# Mutating a minibinder against the transcriptional regulator MntR

The target is the transcriptional regulator MntR from Gemmatimonadota.

Target sequence: MRSPQPPPSLTRSVEDYLKSVFHLTSQGGFATTSDIAEMLDVAPPSVSGMMKRLSETGLIEHVPYRGVQLTPQGRRAALQMIRRHRILESYLTSKLGYDWGDVHVEAERLEHAVSEKLIERMADALGEPRYDPHGAPIPTAAGEIEEAELVPLAESEVGSSLVLQEVGDEHPARLHYLAEQGLTPGVRLTVIDRQPFNGPTIVRLGDGTTRVVGQELALLLFCRSSDGE

Starting binder sequence: DDDEVDDFLDRLDYSNITEEEFYRLLRIYFRYRREYKRLIRSGSEMSDEFERVYKRARRSFIILMYYRRHHGHFRLRNQ

Here is the predicted structure of the unmutated complex.
């Protein structure tokens, strides 16, 4: 009896499912058929069929009464897809002038078609970035990703000393505004006040400048503690 | 309030999420994400409280990911 060799690349549908399981399990826990079906907008029987297939190929494992999680092989595959996506977005914006409003959709279309060789050439051309322009970590070619716990600025404690690590807002006008305010990845800040009723967060930047950040914007400014730095 | 959060999540029309509802989902997600992580650190992940808190965070996350697939203008940390 001959075992088929796995293909060198995964199908588009398999890759989408692996990414969804990765996201659903990234904070610990398990992905259920219902979770995946809702996230991907596909029928639950289709999800059940795919999960059985992924289990048979060693990419996920079932845990009775809990759901599925990625195997180490499945996790590496999911992280490779995330790397492709973030390298594509970085290349399209930095080298080809794509607007951030369009780039995510284009990267999703392309990520399933591009070879690993092409992605690595793009990564080389970008200088092997560890982060995209918004501070999001790019998985390494070896399948490792920074997993630092971040808190949104809107949820931080008054008095905290923080570093803005990642900006989750991808809207071009808001990104431009943030840049004008000096609220870019790497900036050090202190939370000096927060107004009630979902009010703004007031911060002081490293140069002493005070900024008022609306709550909606501050929900997508992800920070780490700068204690001991 | 927690009961108000459950009602909000139960009544959402996924195909027609308003911008205001989107930001409310973000607030709910991060509040309950912080809370379930606190419960894990305190060893309480088998409690009824954890199950309710985790469910709210997870529902919010799934709805936000559905919304992103159709609108594409934000990114959570783990995308």
């Amino acid at each position: 009896m001959r075992s088929p060799q796995p293909p060198p690349s995964l199908t588009r549908s398999v890759e989408d499912y692996l990414k969804s399981v990765f996201h659903l399990t990234s904070q610990g826990g398990f992905a259920t058929t219902s979770d995946i079906a809702e996230m991907l907008d596909v029928a639950p029987p289709s999800v059940s069929g795919m999960m059985k297939r992924l289990s048979e190929t060693g990419l996920i494992e079932h845990v009775p009464y809990r759901g599925v999680q990625l195997t180490p092989q499945g996790r590496r595959a999911a992280l490779q897809m995330i790397r492709r996506h973030r390298i594509l977005e970085s290349y399209l914006t930095s080298k080809l002038g794509y607007d951030w409003g369009d780039v995510h959709v284009e990267a999703e279309r392309l990520e399933h078609a591009v070879s690993e060789k092409l992605i690595e050439r793009m990564a080389d051309a970008l200088g092997e970035p560890r982060y995209d322009p918004h501070g999001a970590p790019i998985p390494t070619a070896a399948g490792e990703i920074e997993e630092a716990e971040l808190v949104p600025l809107a949820e931080s404690e008054v008095g905290s000393s923080l570093v803005l690590q990642e900006v989750g807002d991808e809207h071009p006008a808001r990104l431009h505004y943030l840049a004008e305010q000096g609220l870019t990845p790497g900036v050090r800040l202190t939370v000096i006040d927060r107004q009630p009723f979902n009010g703004p967060t007031i911060v002081r930047l490293g140069d002493g400048t005070t900024r008022v950040v609306g709550q909606e914007l501050a929900l997508l400014l992800f920070c780490r503690s700068s204690d001991g730095e | 309030d927690d009961d108000e959060v459950d009602d909000f999540l139960d009544r959402l029309d996924y195909s027609n999420i308003t911008e205001e509802e989107f930001y409310r989902l973000l607030r709910i997600y991060f509040r309950y994400r912080r809370e379930y992580k606190r419960l894990i650190r305190s060893g309480s992940e088998m409690s009824d409280e954890f199950e309710r808190v985790y469910k709210r965070a997870r529902r919010s996350f799934i709805i936000l990911m559905y919304y992103r697939r159709h609108h594409g203008h934000f990114r959570l940390r783990n995308q």

Every structure and every change in binding described here is a computed prediction, not a measurement.

## Trial 1: R27F

Binder R27, in helix 2, hydrogen-bonds to target Q215 and lies against both Q215 and L219. Replacing it with phenylalanine is predicted to be neutral, so the starting design remains the parent sequence. The ring gives up the hydrogen bond and rests on target N198 and Q215, while new contacts appear elsewhere, including a hydrogen bond from binder Y29 to target Q27. The gains and losses probably cancel.

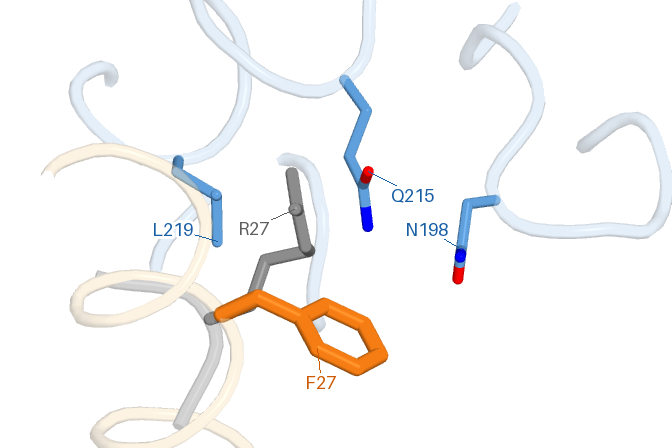
Binder R27F near target N198, Q215 and L219, with the old side chain in gray, the new one in orange and target residues in blue. The close-ups each come from a single predicted structure, whose polar contacts are dashed; the text follows the consensus of the predictions, so the two can differ.

## Trial 2: F30N/R68Y/F74R

Binder F30, in helix 2, sits against target P152 and F222. Binder R68, in helix 3, forms a salt bridge with target E170, and binder F74, in the C-terminal loop, grazes target G168, E170 and L220. The triple mutation is computed to be unfavorable and is dropped. The variant has no reliable placement on the target. Trading an aromatic ring for a small amide on a nonpolar patch is a plausible cost, but any of the three mutations could be responsible.

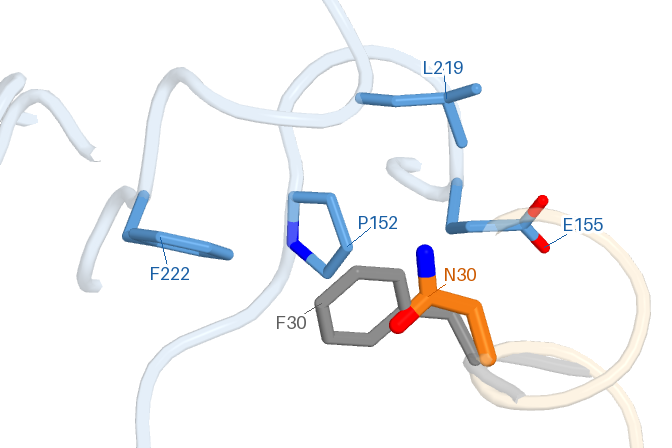
Binder F30N, laid onto the parent's pose, with target P152, E155, L219 and F222.

## Trial 3: R68Y

Here binder R68, the partner of target E170, changes to tyrosine on its own. The mutation is predicted to be deleterious, and the arginine stays. Again the binding pose is uncertain. Tyrosine cannot make the salt bridge, so the lost charge may matter. This mutation could account for the previous result, which leaves the effects of F30N and F74R open.

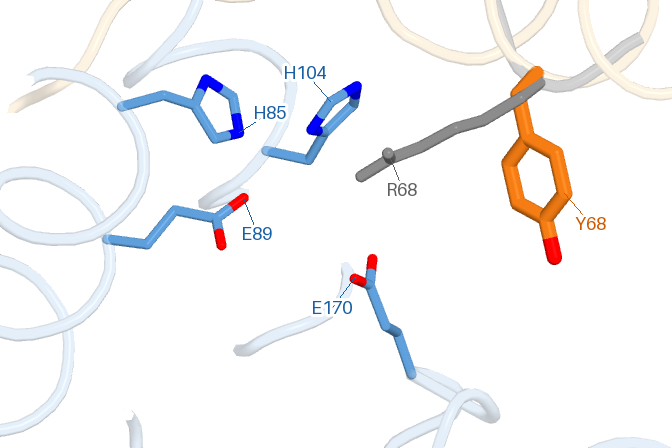
Binder R68Y, laid onto the parent's pose, with target H85, E89, H104 and E170.

## Trial 4: Y23F/L26Y/R68L

In binder helix 2, Y23 leans on target E216 and L26 meets target L219 and L220, while in helix 3 binder R68 pairs with target E170. Together the substitutions are predicted to be harmful, and none is kept. No dependable pose emerges from which to read contacts. Leucine, like tyrosine, removes the charge at position 68, and a tyrosine at 26 may crowd the target leucines, but the effects cannot be separated.

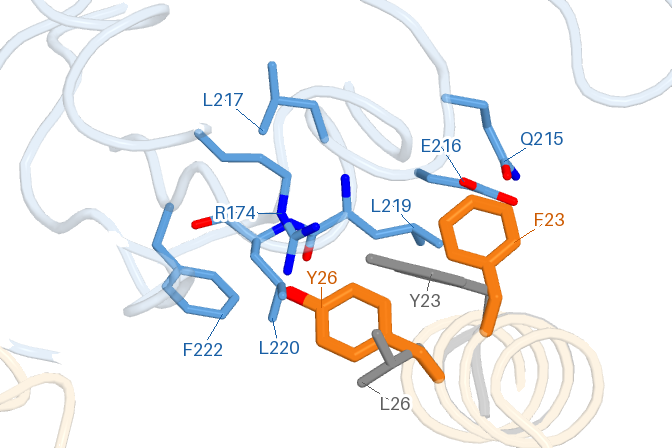
Binder Y23F and L26Y, laid onto the parent's pose, with target residues including R174, E216, L219 and L220.

## Trial 5: L26V/F30Y/R75H

Binder L26 and F30 cover the nonpolar target residues L219, L220, P152 and F222. Binder R75, in the C-terminal loop, forms salt bridges with target E89, D132 and E170 and a backbone hydrogen bond with G168, although it lies near the target's positive R86. This combination is computed to be unfavorable, leaving the parent sequence unchanged. Where the variant sits is unclear. A shorter, mostly uncharged histidine is probably a poor match for the acidic cluster, though altered packing along helix 2 may also contribute.

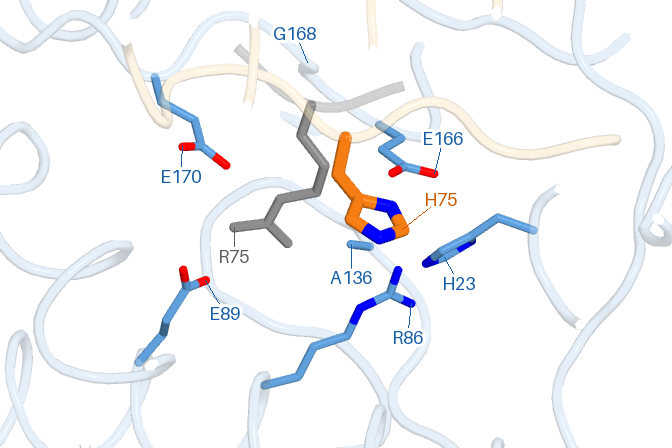
Binder R75H, laid onto the parent's pose, with target residues including R86, E89, G168 and E170.

## Trial 6: Y14P/Y66R

Binder Y14, in a loop, touches and hydrogen-bonds to target E38, and binder Y66, in helix 3, rests against target D41. The pair of mutations is predicted to be beneficial, and both enter the parent sequence.

Binder R66 still lies against target D41 and now forms a salt bridge with it, whereas P14 makes no lasting contact. Binder M65, F74 and R75 also settle against target H23, L220 and G168, respectively. Matching the aspartate with a positive charge is the simplest explanation, but proline could help by stiffening its loop.

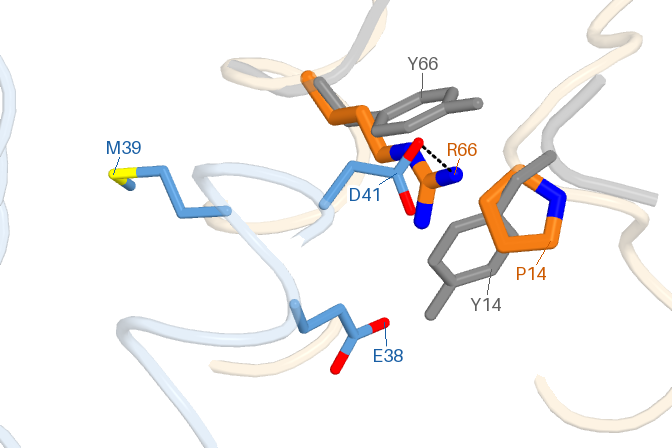
Binder Y66R and Y14P with target E38, M39 and D41.

## Trial 7: R27L/I62N

Binder R27 contacts target Q215 and L219, while binder I62, in helix 3, nestles among target L24, D35, E38 and M39. The double mutation is predicted to be deleterious and is discarded. The variant cannot be positioned with confidence. Since position 27 tolerates phenylalanine, suspicion falls on I62N, which would put a polar amide against leucine and methionine, but neither mutation is tested alone.

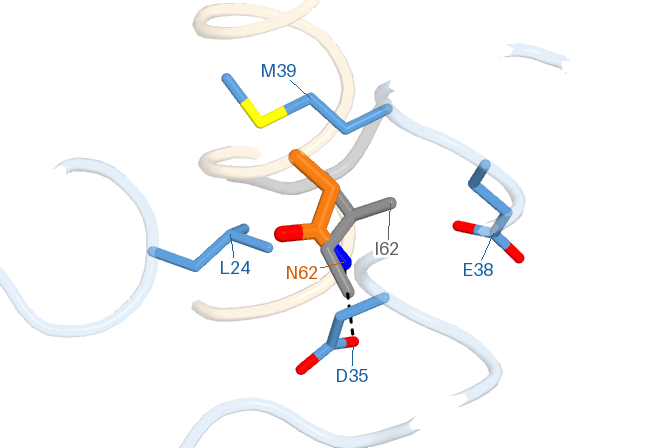
Binder I62N with target L24, D35, E38 and M39.

## Trial 8: I40R/H73G/N78T

Binder I40, in helix 2, has no persistent contact with the target. In the binder's C-terminal loop, H73 touches target H171 and makes a backbone hydrogen bond with target E170, and N78 hydrogen-bonds to target S26. This set is computed to be favorable, and all three are carried forward.

Binder G73 keeps the backbone bond, which needs no side chain. Target Q27 gains a backbone hydrogen bond with binder T78, a hydrogen bond with binder Y36 and a glancing contact with R40. Binder R69 also pairs with target D16 and binder R66 reaches target M39, while binder F74 eases off target L220. The added polar contacts may explain the gain, though no single mutation can be credited.

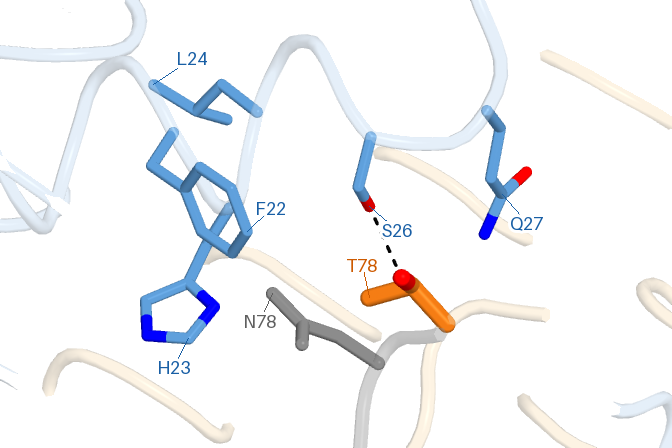
Binder N78T with target F22, H23, L24, S26 and Q27.

## Trial 9: Y54F

Binder Y54, in helix 3, makes no stable contact with the target, and this mutation removes only its hydroxyl. The change is predicted to be strongly beneficial, and F54 joins the parent sequence.

The ring now lies against target Q27, which also gains a hydrogen bond from binder R58 and contact with binder F61. Binder Y36 and T78 lose their hydrogen bonds to that glutamine, and T78 comes to rest against target S26. Without a hydroxyl that needs water or a partner, the ring can probably approach more closely, letting helix 3 close around target Q27.

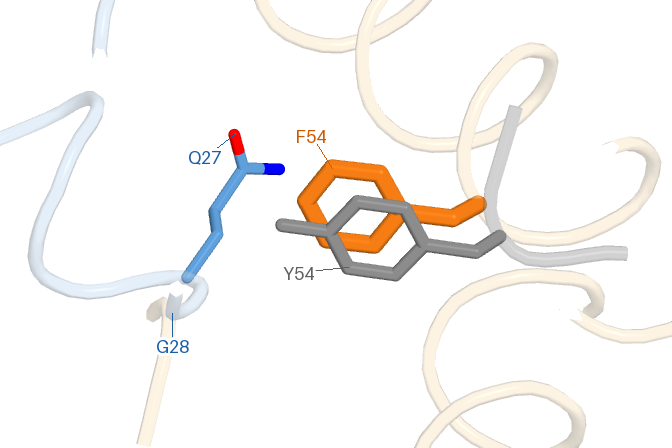
Binder Y54F with target Q27 and G28.

## Trial 10: R58K/S60A/F61M

All three positions lie in binder helix 3. R58 forms a salt bridge with target D35 and hydrogen-bonds to target Q27 and the target backbone at L24 and F30. Binder F61 covers target H23, L24 and Q27, while binder S60 has no regular partner. The combination is predicted to be harmless but offers no clear gain, so it is not adopted.

Binder K58 retains the links to target D35 and F30, M61 touches only target L24, and A60 stays out of contact. New hydrogen bonds from binder H70 to target D41 and from binder T78 to target H23 may offset the losses.

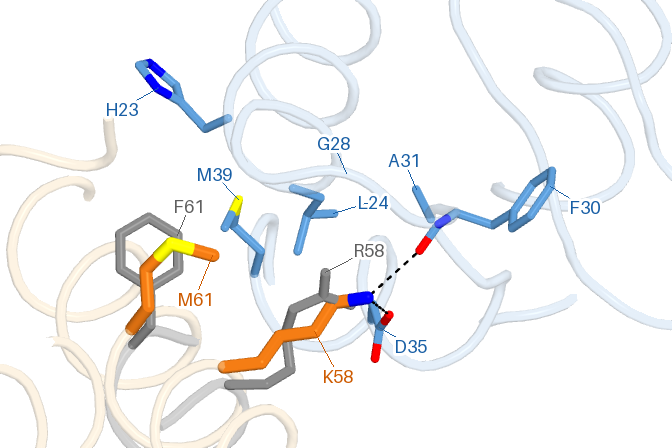
Binder R58K and F61M with target residues including H23, L24, F30 and D35.

## Trial 11: H70Y

Binder H70, in helix 3, only brushes target D41. Tyrosine here is predicted to be neutral, and the parent sequence keeps its histidine. The new ring lies against target D41 and hydrogen-bonds to it. That aspartate already pairs with binder R66, so another polar partner may do little more than replace water.

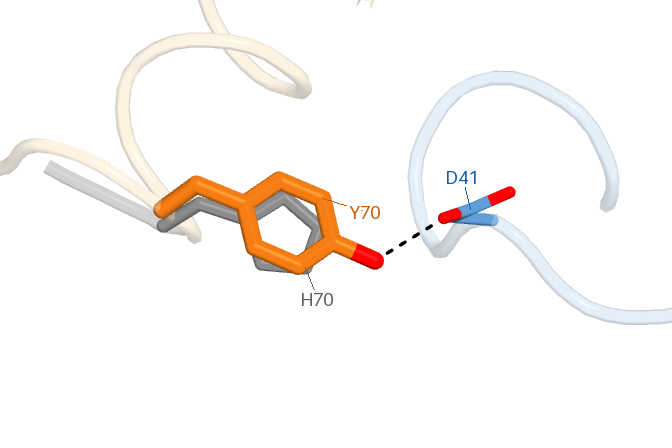
Binder H70Y with target D41.

## Trial 12: Y23F

In the current parent sequence, binder Y23 rests on target E216 and also hydrogen-bonds to target R174. Removing its hydroxyl is computed to be unfavorable, so the tyrosine is retained.

Binder F23 still meets target E216 and adds L220, but it cannot bond to R174. Farther away, the salt bridge between binder R69 and target D16 disappears. Extra packing and relief of a close approach between binder E19 and target E216 apparently do not compensate. This is the same chemical change as Y54F, and the likely difference is that this hydroxyl has a partner on the target.

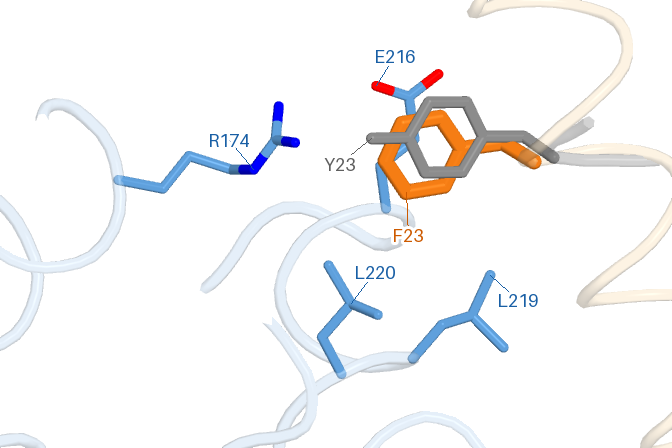
Binder Y23F with target R174, E216, L219 and L220.

## Trial 13: R66K/F74R

Binder R66 lies along target M39 and forms a salt bridge with D41, while binder F74 skims target G168, E170 and L220. The two mutations are predicted to be harmful and are left behind.

Binder K66 keeps the salt bridge and adds a hydrogen bond to the backbone of target E38, but R74 finds no steady partner. Binder Y23 loses its bond to target R174, and binder R69 its pairing with target D16. These indirect losses may be the cost, and the contacts do not show which mutation causes them.

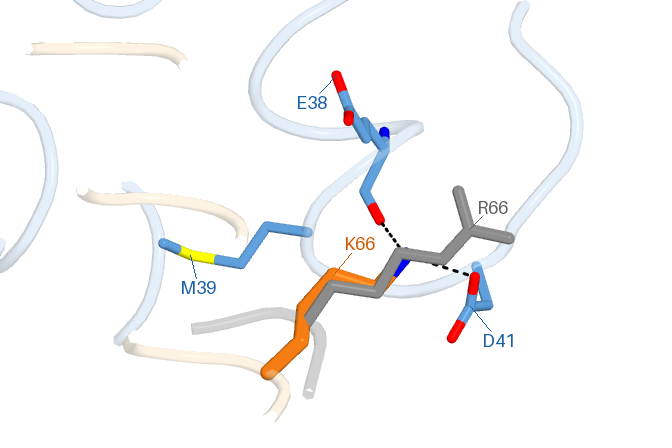
Binder R66K with target E38, M39 and D41.

## Trial 14: I62H/F74Y

Binder I62 fills the space among target L24, D35, E38 and M39, whereas binder F74 makes only marginal contact. This pair is predicted to be strongly deleterious, and the parent sequence stands.

Binder H62 hydrogen-bonds to target D35 and the backbone of L24 but no longer touches E38 or M39. Binder R58 loses its own bond to that backbone, binder Y23 lets go of target R174, and Y74 settles on target L220. As with asparagine, a polar group at 62 seems a poor substitute for snug aliphatic packing, although a contribution from F74Y cannot be excluded.

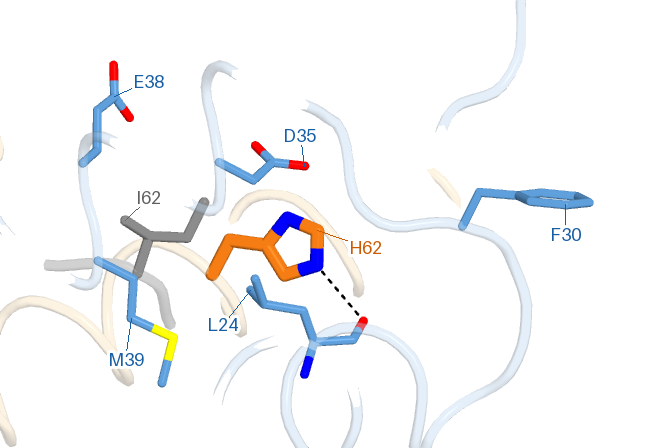
Binder I62H with target L24, F30, D35, E38 and M39.

## Trial 15: S44L/K55R/R58K

Binder S44, in a loop, and K55, in helix 3, have no consistent target contacts, while binder R58 ties together target L24, Q27, F30 and D35. The result is computed to be unfavorable, and the mutations are not kept.

Binder L44 and R55 remain unengaged. K58 again holds only target D35 and the F30 backbone, and now binder F61 loses target L24 and Q27, and binder M65 loses target H23. Looser packing along helix 3 is a plausible cause. Because R58K also appears in a neutral combination, its effect may depend on context, or the other mutations may act indirectly.

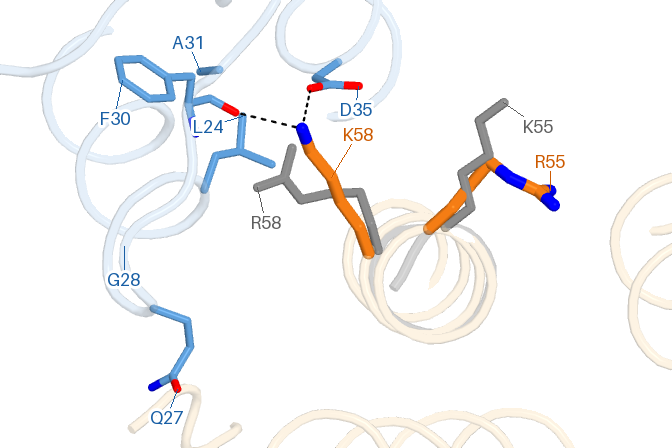
Binder R58K and K55R with target residues including L24, Q27, F30 and D35.

## The resulting design: Y14P/I40R/Y54F/Y66R/H73G/N78T

The best design combines the mutations of trials 6, 8 and 9. It is computed to be far more favorable than the starting binder, and its interface is predicted with confidence.

Final binder sequence: DDDEVDDFLDRLDPSNITEEEFYRLLRIYFRYRREYKRLRRSGSEMSDEFERVFKRARRSFIILMRYRRHHGGFRLRTQ

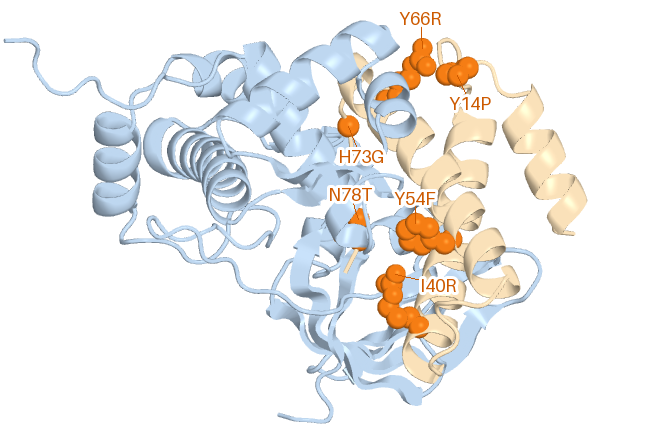
The whole final complex, with the target in pale blue, the binder in pale orange and the side chains that differ from the start as orange spheres.

## What MntR wants from a binder

Along binder helix 3, the predictions favor nonpolar packing flanked by positive charge. Binder F54 and F61 cover target Q27, and binder F61, I62 and M65 span target H23, L24 and M39. Around them, binder R58, R66 and R69 pair with target D35, D41 and D16, respectively.

On binder helix 2, the favored design keeps hydrophobic L26 and F30 against target L219, L220, P152 and F222, a tyrosine at 23 for target R174, and an arginine at 34 for target E155. In the C-terminal loop, binder R75 meets the acidic target cluster of E89, D132 and E170, binder R77 pairs with target E166, and position 73 contributes through its backbone. Binder positions 27 and 70 tolerate phenylalanine and tyrosine, respectively, without predicted gain.

The predictions argue against removing the hydroxyl of binder Y23 and against replacing R68 with an uncharged residue, although the latter is tested only in the starting design and R68 is not among the final contacts. Less directly, since the evidence comes from combined mutations, they disfavor polar residues at 62, arginine at 74 and histidine at 75. Overall, they favor keeping polar groups that have target partners, and not adding hydrogen bonds at the expense of nonpolar packing.